# Reading an antibody interface with ClpS

The starting design is an antibody Fv set against a mostly helical surface of ClpS, the ATP-dependent Clp protease adapter protein.

Target sequence: MSQKTVHDQDNALLLETGNTKVAPPPRYQVLLLNDDYTPMDFVIVVLQQFFAMDLKKATQVMLHVHTRGCGVCGFYTREVAESKVAQVNEFSRIHQHPLLCTMKQA

Starting design: VH: QVQLVQSGAEVKKPGASVKVSCKAFGYTFTDDIIHWVRQAPGQGLEWVGWINPENGRTNYAQKFQGRVTMTRDTSISTAYMELSRLRSDDTAVYYCARSDEEQEFYGIFHYWGQGTMVTVSS VL: DIQMTQSPSSVSASVGDRVTIACRASQSSTLLPNWYQQRPGKAPQLLIYATDDLHSGVPSRFSGSGSGTDFTLTINSLQPEDFATYYCQQLNSNAFTFGGGTKLEIK

In silico complex, binder last:
């Protein structure tokens, strides 16, 4: 948590040194990739179940993935992002869809 | 702000092709999908397909598969729709449209071109 | 192949009336349709997106609702400027298909 003379609200964008200030841990974005074979409804289920999206947001992200080739599902610490990626890819494999989830440092 | 300006009216004979242009102004052309929609006189709206200007990827309505080709030229911010083997029932106003990515929901046709009348007659 | 069926194809109503236009999808899905208004000789204009969200600048007398396969557009106090044709549009990864339209005529 930033203290004294730092920019409020900007701990992810700008950090200053101090007794209680530390660099935030790296953030990772979790992505879904388009494949033209996975049903739209399945992608929406994945977004709702693993990323806590409501129907409107999940539909928005699904359409973005379809038209742009990939879409961001959320930002997490490395360990959480790895867990999300593994869960989604296993869920896709169990349901026999090629949907691929990946991650990269934000 | 955002404006889509289309090429002028065309008169064609059956069996010919037509290529309609749609020039984008007021936004980064490669940021948004361009859709094409047509409307025959006195009839409803019919979606033809879309193009992603960034990479040229397309998706066409099944009815037009094999007769429509969508392209773009990013150097002049222009999308094109070409329809071949024209028939009289292809007579319509052809619109280009884009979605505004600043909206909370993708896939809406917020901005429309003025339309291009294509008449196919013997 | 999701098809959208609009009803009625036309309707006549008086200023001040409540009008409801229906749009039905051929299969149950995650549809969140948009609604467009088209005045004679003009390009269509967005009214409602994602079933029930009003586009900026659209009067509050317009509302959308529905789920599953059944969706409606309602105009709660019809005004003379509402003379137009109304289209629903489905949103899915394979097509952006319009309903057949409903022509609204003011008596």
């Amino acid at each position: 948590m930033s203290q004294k003379t730092v920019h409020d609200q900007d701990n992810a964008l700008l950090l200053e040194t101090g007794n209680t200030k530390v660099a935030p841990p790296p953030r990772y974005q979790v992505l879904l990739l388009n494949d033209d074979y996975t049903p739209m409804d399945f992608v929406i289920v994945v977004l709702q179940q693993f990323f806590a999206m409501d129907l409107k947001k999940a539909t928005q992200v699904m359409l973005h993935v379809h038209t742009r080739g990939c879409g961001v599902c959320g930002f997490y610490t490395r360990e959480v992002a790895e867990s999300k990626v593994a869960q989604v890819n296993e869920f896709s494999r169990i349901h026999q869809h090629p949907l691929l989830c990946t991650m990269k440092q934000a | 702000q955002v404006q889509l300006v289309q090429s002028g009216a065309e008169v064609k004979k059956p069996g010919a092709s037509v290529k309609v242009s749609c020039k984008a102004f007021g936004y980064t052309f490669t940021d948004d999908i361009i859709h094409w929609v047509r409307q025959a006189p006195g009839q409803g709206l019919e979606w033809v397909g879309w193009i992603n200007p960034e990479n040229g990827r397309t998706n066409y309505a099944q009815k037009f598969q094999g007769r429509v080709t969508m392209t773009r030229d990013t150097s002049i911010s222009t999308a094109y729709m070409e329809l071949s083997r024209l028939r009289s029932d292809d007579t319509a106003v052809y619109y280009c449209a884009r979605s505004d990515e600043e909206q909370e929901f993708y896939g809406i046709f917020h901005y429309w071109g003025q339309g291009t009348m294509v008449t196919v007659s013997s | 192949d999701i098809q959208m069926t609009q009803s009625p194809s036309s309707v006549s109503a008086s200023v001040g009336d409540r009008v409801t236009i229906a749009c039905r999808a051929s299969q149950s899905s995650t549809l969140l349709p948009n609604w467009y208004q088209q005045r004679p000789g003009k390009a269509p204009q967005l009214l409602i997106y994602a079933t029930d969200d009003l586009h900026s600048g659209v009067p509050s007398r317009f509302s959308g609702s529905g789920s599953g396969t059944d969706f409606t557009l309602t105009i709660n106090s019809l005004q003379p400027e509402d003379f137009a044709t109304y289209y629903c549009q489905q949103l899915n990864s394979n097509a952006f298909t319009f309903g057949g339209g409903t022509k609204l005529e003011i008596k």

Antibody residues are marked HC (heavy chain) or LC (light chain), and unmarked residues belong to ClpS. Numbering runs sequentially along each chain. All structures, and the effects of all replacements, are computed rather than measured.

The HC loops gather around Q60, H64, T67 and R68 and reach across to D36. The LC loops meet D41, I44, L55 and T59, and place two aspartates beside K56. Each variant is made from, and compared with, the working design, the best one so far.

## LC T30→N and LC N94→Y

Good or bad for binding: LC T30→N together with LC N94→Y? Very good, the prediction says.

In CDR-L1, LC N30 does what threonine did, hydrogen bonding to D41 and resting against I44 and L55. In CDR-L3, LC N94 has no steady contact, whereas LC Y94 lies against P39, M40, M62 and H66, and LC L91 now meets M40 too. Covering this largely nonpolar patch with a ring plausibly explains the gain, though the pair does not separate the two effects. Both replacements enter the working design.

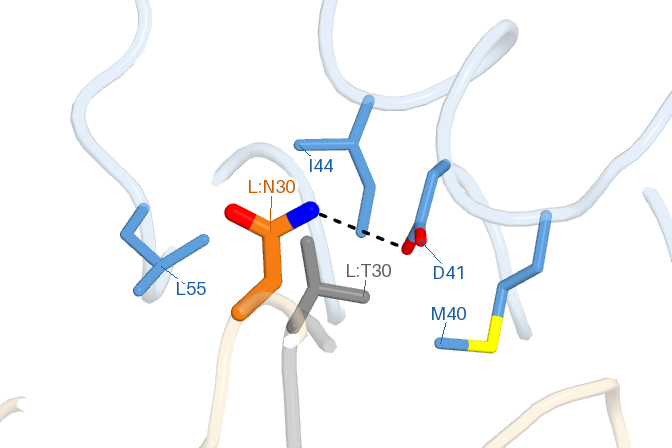
LC T30→N is shown with M40, D41, I44 and L55, with the old side chain gray, the new one orange and target residues blue. In every panel, a dashed line is a polar contact in that particular model; some don't hold up in repeat predictions, and the text doesn't count them.

## HC E104→Y

Could you tell me whether the HC E104→Y variant loses or gains affinity? It is predicted to do neither.

Glutamate at this CDR-H3 position only grazes Q60, and so does tyrosine. With so little contact, exchanging a charge for a ring seems to matter little. HC E104 stays.

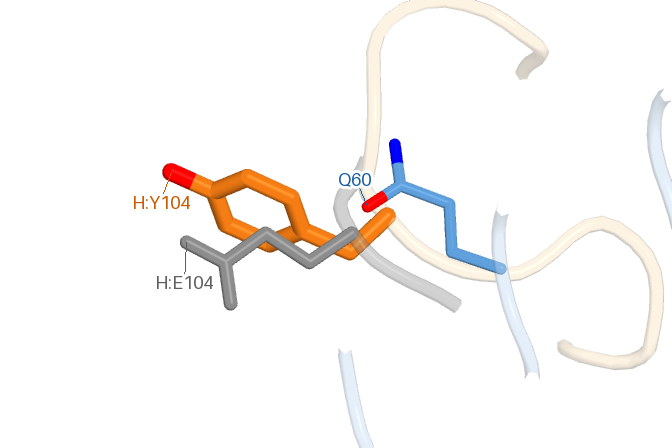
HC E104→Y is shown beside Q60.

## HC R57→Y

Would the HC R57→Y variant outcompete the working design for ClpS? Plausibly not; as modelled, they look evenly matched.

In CDR-H2, HC R57 forms a salt bridge with D36 and a hydrogen bond to the H66 backbone. Tyrosine gives up both and merely brushes T67, R68 and G69. The arginine's bonds may be worth little overall, as often happens when water competes for polar groups. The working design is unchanged.

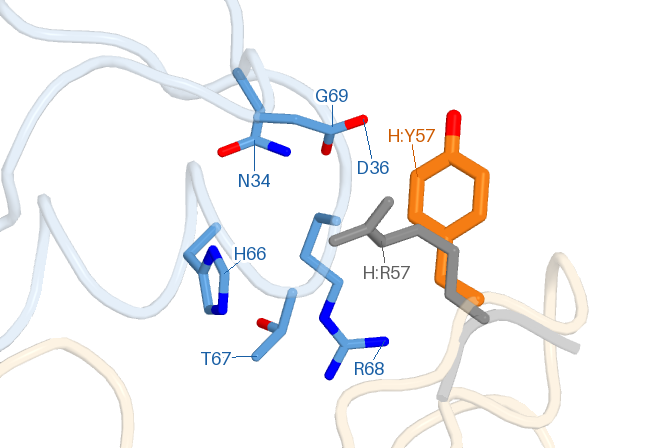
HC R57→Y is shown with N34, D36, H66, T67, R68 and G69.

## HC Y106→W and LC D52→W

Are HC Y106→W and LC D52→W together good or bad for binding? They are predicted to be very bad.

In CDR-H3, HC Y106 lies against Q60, L63 and H64 and hydrogen bonds to H64; tryptophan keeps only the Q60 contact. In CDR-L2, LC D52 pairs with K56, while LC W52 finds no steady partner. CDR-L1 also loses its hold on D41 and I44, although LC Y94 gains hydrogen bonds to the T38 and M40 backbones. The added bulk may unsettle the fit, but neither replacement can be blamed alone. Both are dropped.

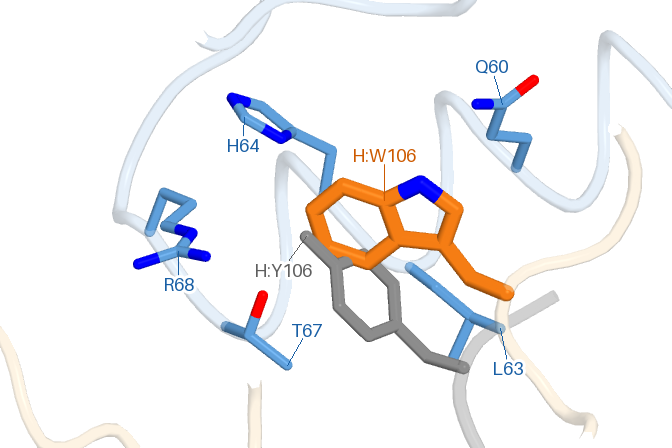
HC Y106→W is shown with Q60, L63, H64, T67 and R68.

## LC Y94→M

Does the LC Y94→M variant lose or gain affinity relative to the working design? It loses predicted affinity.

Methionine still reaches M40, M62 and H66 but misses P39. This single replacement shows that the tyrosine matters, and suggests that a broad, rigid ring covers the patch better than a flexible nonpolar chain. LC Y94 stays.

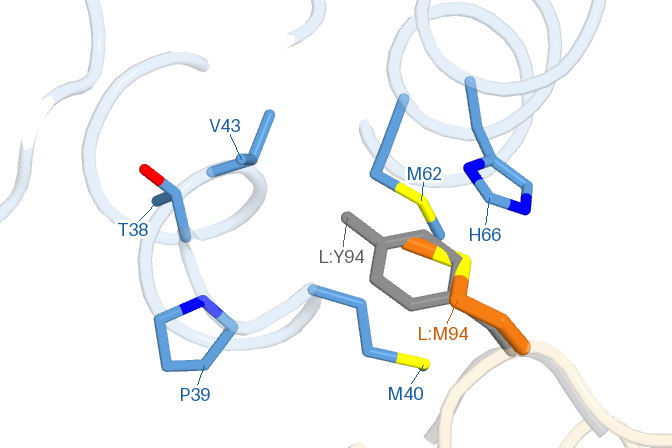
LC Y94→M is shown with T38, P39, M40, V43, M62 and H66.

## HC D32→F

Would the HC D32→F variant outcompete the working design? Yes, by the prediction it plausibly would.

Both side chains at this CDR-H1 position only skim R68, so direct contact does not explain the gain. The surroundings shift: R68 trades salt bridges with HC E54 and HC E101 for one with HC E104, and HC F105 settles against Q60 and L63 as HC Y106 leaves L63. The ring may act indirectly, by changing how CDR-H3 sits. HC F32 is carried forward.

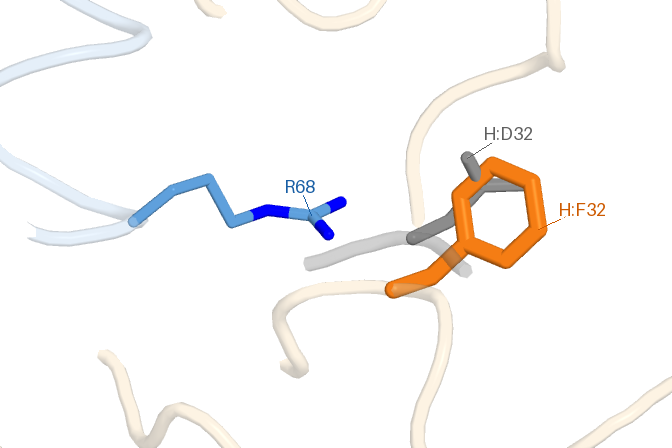
HC D32→F is shown beside R68.

## HC Q103→P

Good or bad for binding: HC Q103→P? Bad, as computed.

HC Q103 has no steady target contact, and proline only brushes H64. Further along CDR-H3, however, HC F105 loses the contacts it now has with H64 and R68, and HC Y106 loses a hydrogen bond to Q60, while HC E54 regains R68. Proline restricts the backbone and lacks an amide hydrogen, so it may reshape the loop at its neighbours' expense. Glutamine stays.

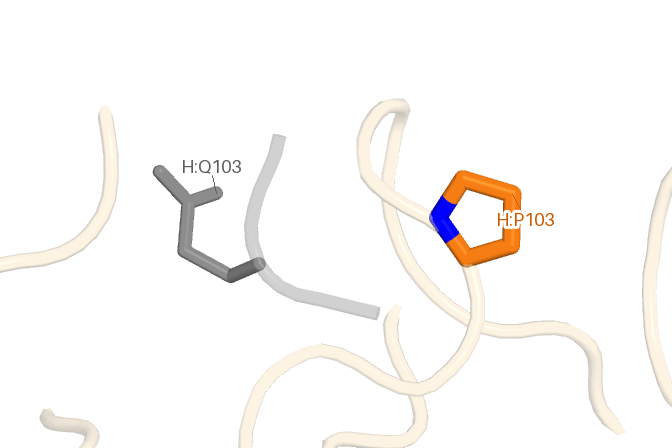
HC Q103→P is shown with the old binder laid onto the new pose and no target residue near enough to draw.

## HC Y106→D

Could you say whether the HC Y106→D variant loses or gains affinity? It is expected to gain.

In the working design, HC Y106 lies against K56 and Q60 and hydrogen bonds to Q60. Aspartate instead sits against L63 and T67, hydrogen bonds to T67 and forms a salt bridge with R68. HC E104 releases R68 and bonds to Q60 through its backbone, HC F105 exchanges H64 and R68 for T59, and HC I33 meets R68. A short acid seems well suited to the adjacent hydroxyl and positive charge of T67 and R68. HC D106 joins the working design.

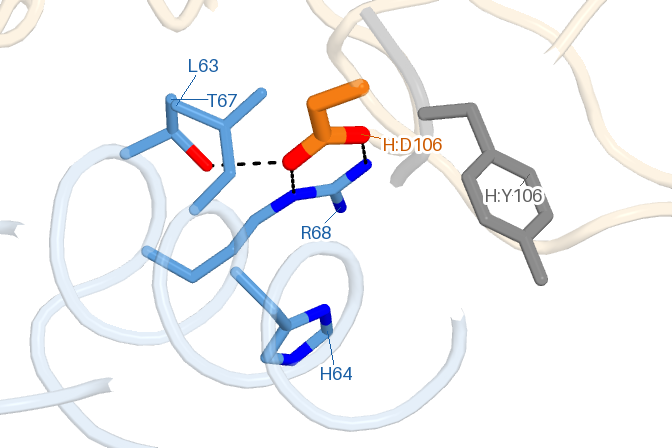
HC Y106→D is shown with L63, H64, T67 and R68, with the old binder laid onto the new pose.

## HC D106→G

Would the HC D106→G variant outcompete the working design? No, it is predicted to lose.

Glycine forfeits the hydrogen bond to T67 and the salt bridge with R68, and only grazes Q60 and L63. HC F105 also slips off L63. This suggests that aspartate contributes through its own interactions, beyond being smaller than tyrosine, though glycine may also loosen the loop. HC D106 stays.

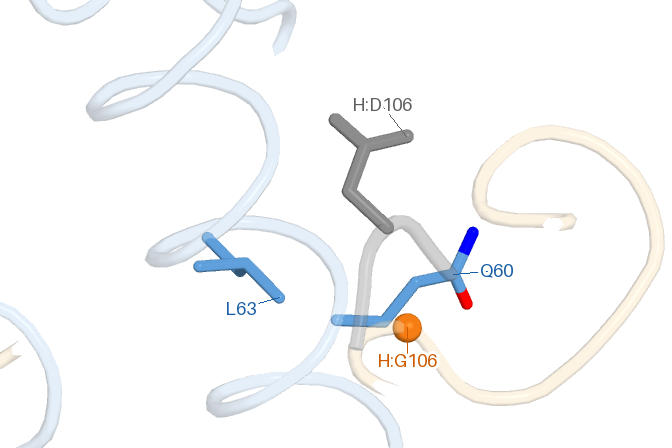
HC D106→G is shown with Q60 and L63, with the old binder laid onto the new pose.

## LC L32→E

Is LC L32→E good or bad for binding? The modelled effect is bad.

This CDR-L1 leucine nestles against L55, K56 and T59. Glutamate keeps L55 and K56 but loses T59, and forms no salt bridge with the lysine. The backbone bond from HC E104 to Q60 also disappears. The site appears to prefer nonpolar packing, despite the positive charge nearby. Leucine is retained.

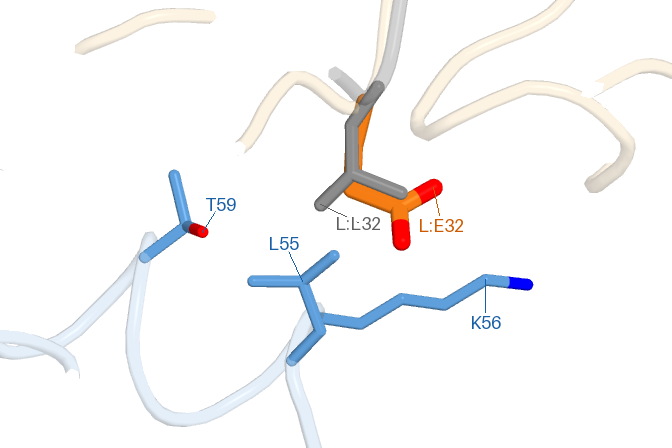
LC L32→E is shown with L55, K56 and T59.

## HC W50→S and LC S93→M

Does a variant with HC W50→S and LC S93→M lose or gain affinity? It is predicted to lose a great deal.

In CDR-H2, HC W50 presses against H66 and T67, whereas serine makes no steady contact. In CDR-L3, LC M93 just skims M40, as serine did. Nearby bonds rearrange: HC N52 switches from the T67 backbone to that of R68, and HC D31 loses R68. Removing the large ring is the likelier cause, but the pair does not isolate it. Neither replacement is kept.

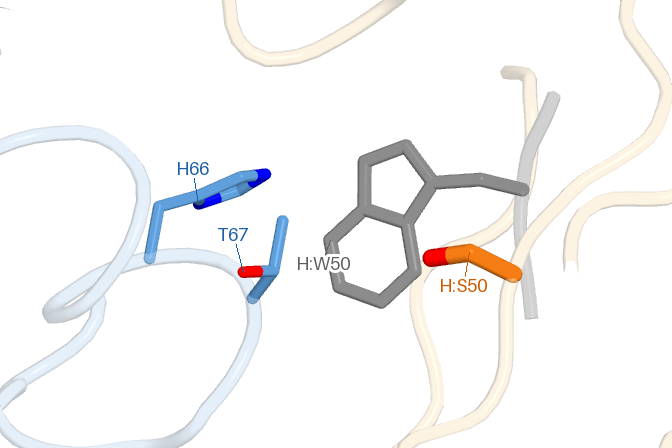
HC W50→S is shown with H66 and T67.

## HC R57→L and LC D53→E

Would a variant with HC R57→L and LC D53→E outcompete the working design? Plausibly not; their predicted binding is about equal.

HC L57 gives up the bonds to D36 and H66 and only brushes T67. In CDR-L2, LC E53 preserves the salt bridge with K56. LC Y94 loses its hydrogen bonds to the T38 and M40 backbones, which the working design has by now. The arginine again looks dispensable, and either acid seems to serve K56, although opposing effects could cancel. The working design stands.

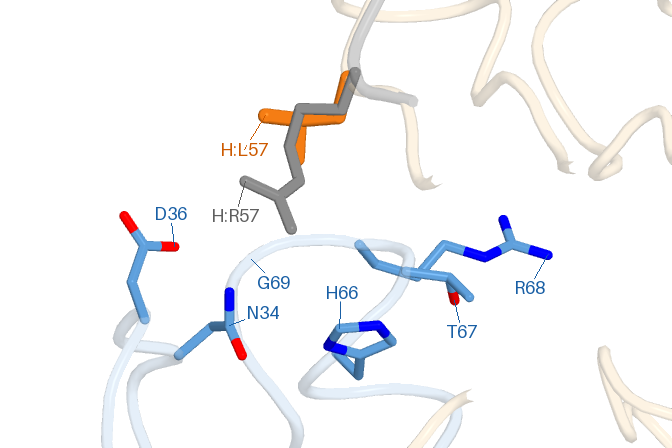
HC R57→L is shown with N34, D36, H66, T67, R68 and G69.

## HC R57→I and LC Y94→L

Good or bad for binding: HC R57→I with LC Y94→L? Bad, by the prediction.

HC I57 loses the arginine's bonds and has no steady contact. LC L94 keeps M40 and H66 but misses P39 and M62, and has no hydroxyl to bond with the T38 and M40 backbones. Since other replacements of HC R57 are tolerated and LC Y94→M is not, losing tyrosine is the more probable cause. Both are set aside.

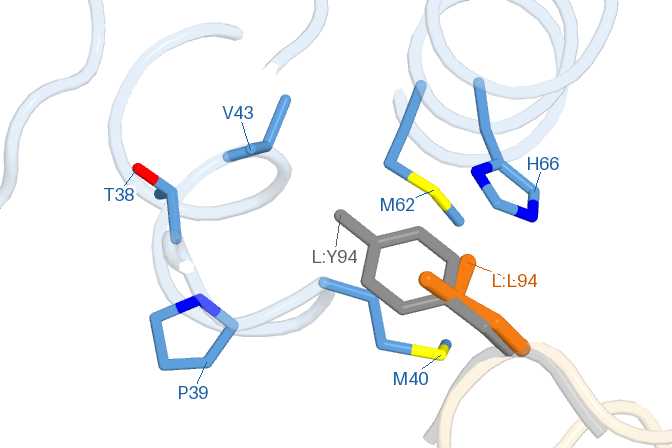
LC Y94→L is shown with T38, P39, M40, V43, M62 and H66.

## HC F32→Y

Can you tell whether the HC F32→Y variant loses or gains affinity? Its computed affinity is about the same.

Tyrosine, like phenylalanine, scarcely reaches R68. The hydroxyl adds no contact, which fits an indirect role that either ring can fill. HC F32 stays.

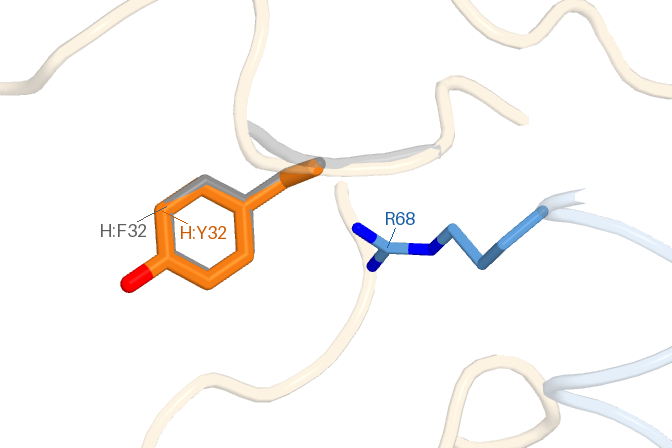
HC F32→Y is shown beside R68.

## HC I33→D and HC F105→S

Would a variant with HC I33→D and HC F105→S outcompete the working design? No, it is expected to lose by a wide margin.

In CDR-H1, HC D33 trades isoleucine's packing against T67 and R68 for a salt bridge with R68. In CDR-H3, HC S105 abandons T59, Q60 and L63. R68 gains other polar partners, but HC D106 loses its bridge to R68 and its packing against T67, and HC W50 leaves H66. New polar bonds apparently cannot repay the lost nonpolar contact, though each replacement's share is unknown. Neither is carried forward.

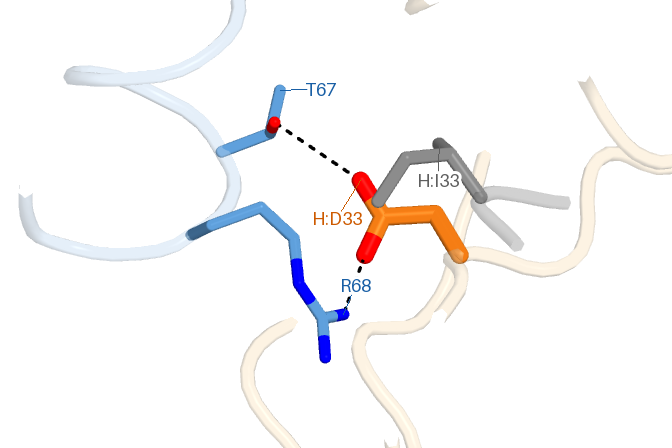
HC I33→D is shown with T67 and R68.

## LC S93→F

Is LC S93→F good or bad for binding? It is predicted to be bad.

Serine and phenylalanine both only graze M40, so the contacts do not explain the loss. A bulky group may disturb CDR-L3 beside LC Y94, in which case LC S93→M could also have contributed to the earlier decline. Serine stays.

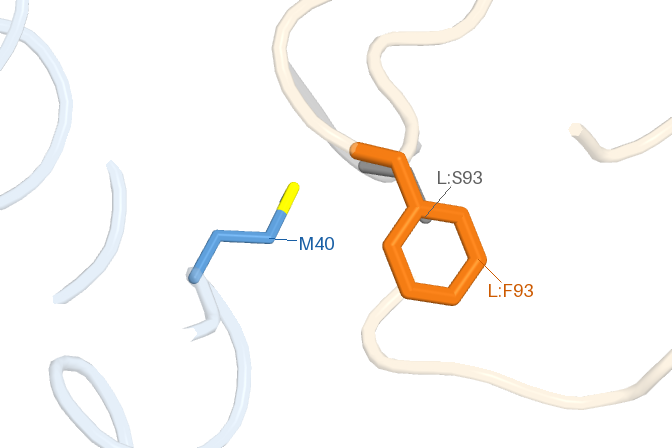
LC S93→F is shown beside M40.

## The resulting design and what ClpS wants

The best design carries LC T30→N, LC N94→Y, HC D32→F and HC Y106→D. It is predicted to bind far better than the start, and its interface is modelled with confidence.

Final design: VH: QVQLVQSGAEVKKPGASVKVSCKAFGYTFTDFIIHWVRQAPGQGLEWVGWINPENGRTNYAQKFQGRVTMTRDTSISTAYMELSRLRSDDTAVYYCARSDEEQEFDGIFHYWGQGTMVTVSS VL: DIQMTQSPSSVSASVGDRVTIACRASQSSNLLPNWYQQRPGKAPQLLIYATDDLHSGVPSRFSGSGSGTDFTLTINSLQPEDFATYYCQQLNSYAFTFGGGTKLEIK

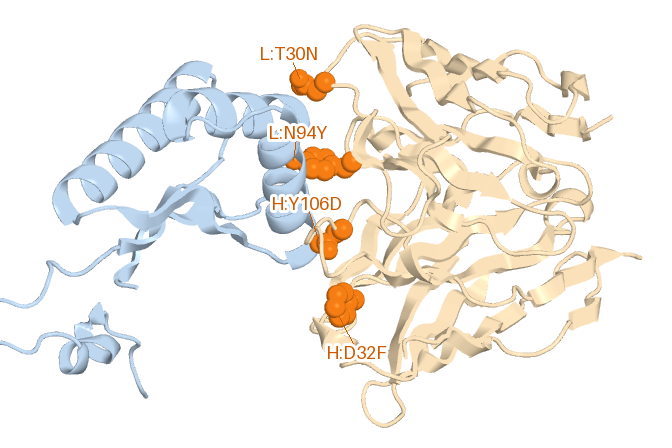
The whole final complex is shown with ClpS pale blue, the antibody pale orange and side chains that differ from the start as orange spheres.

On the LC side, the predictions favor tyrosine at LC 94, covering P39, M40, M62 and H66 and bonding to nearby backbone. They favor nonpolar LC L32 against L55, K56 and T59, and a small residue at LC 93. The best design also keeps acids at LC 52 and LC 53 for K56, and hydrogen bonding groups at LC 29 and LC 30 for D41, though none of these is tested alone.

On the HC side, they favor aspartate at HC 106 for T67 and R68, and an aromatic ring at HC 32, probably for indirect reasons. Paired replacements suggest keeping the large nonpolar side chains of HC I33, HC W50 and HC F105 along the helix from T59 to R68. HC 57 and HC 104 appear tolerant where tested.

The predictions argue against an aliphatic residue at LC 94, an acid at LC 32, proline at HC 103, glycine at HC 106, and tryptophans at HC 106 and LC 52 together. More broadly, they favor preserving nonpolar packing over trading it for extra salt bridges.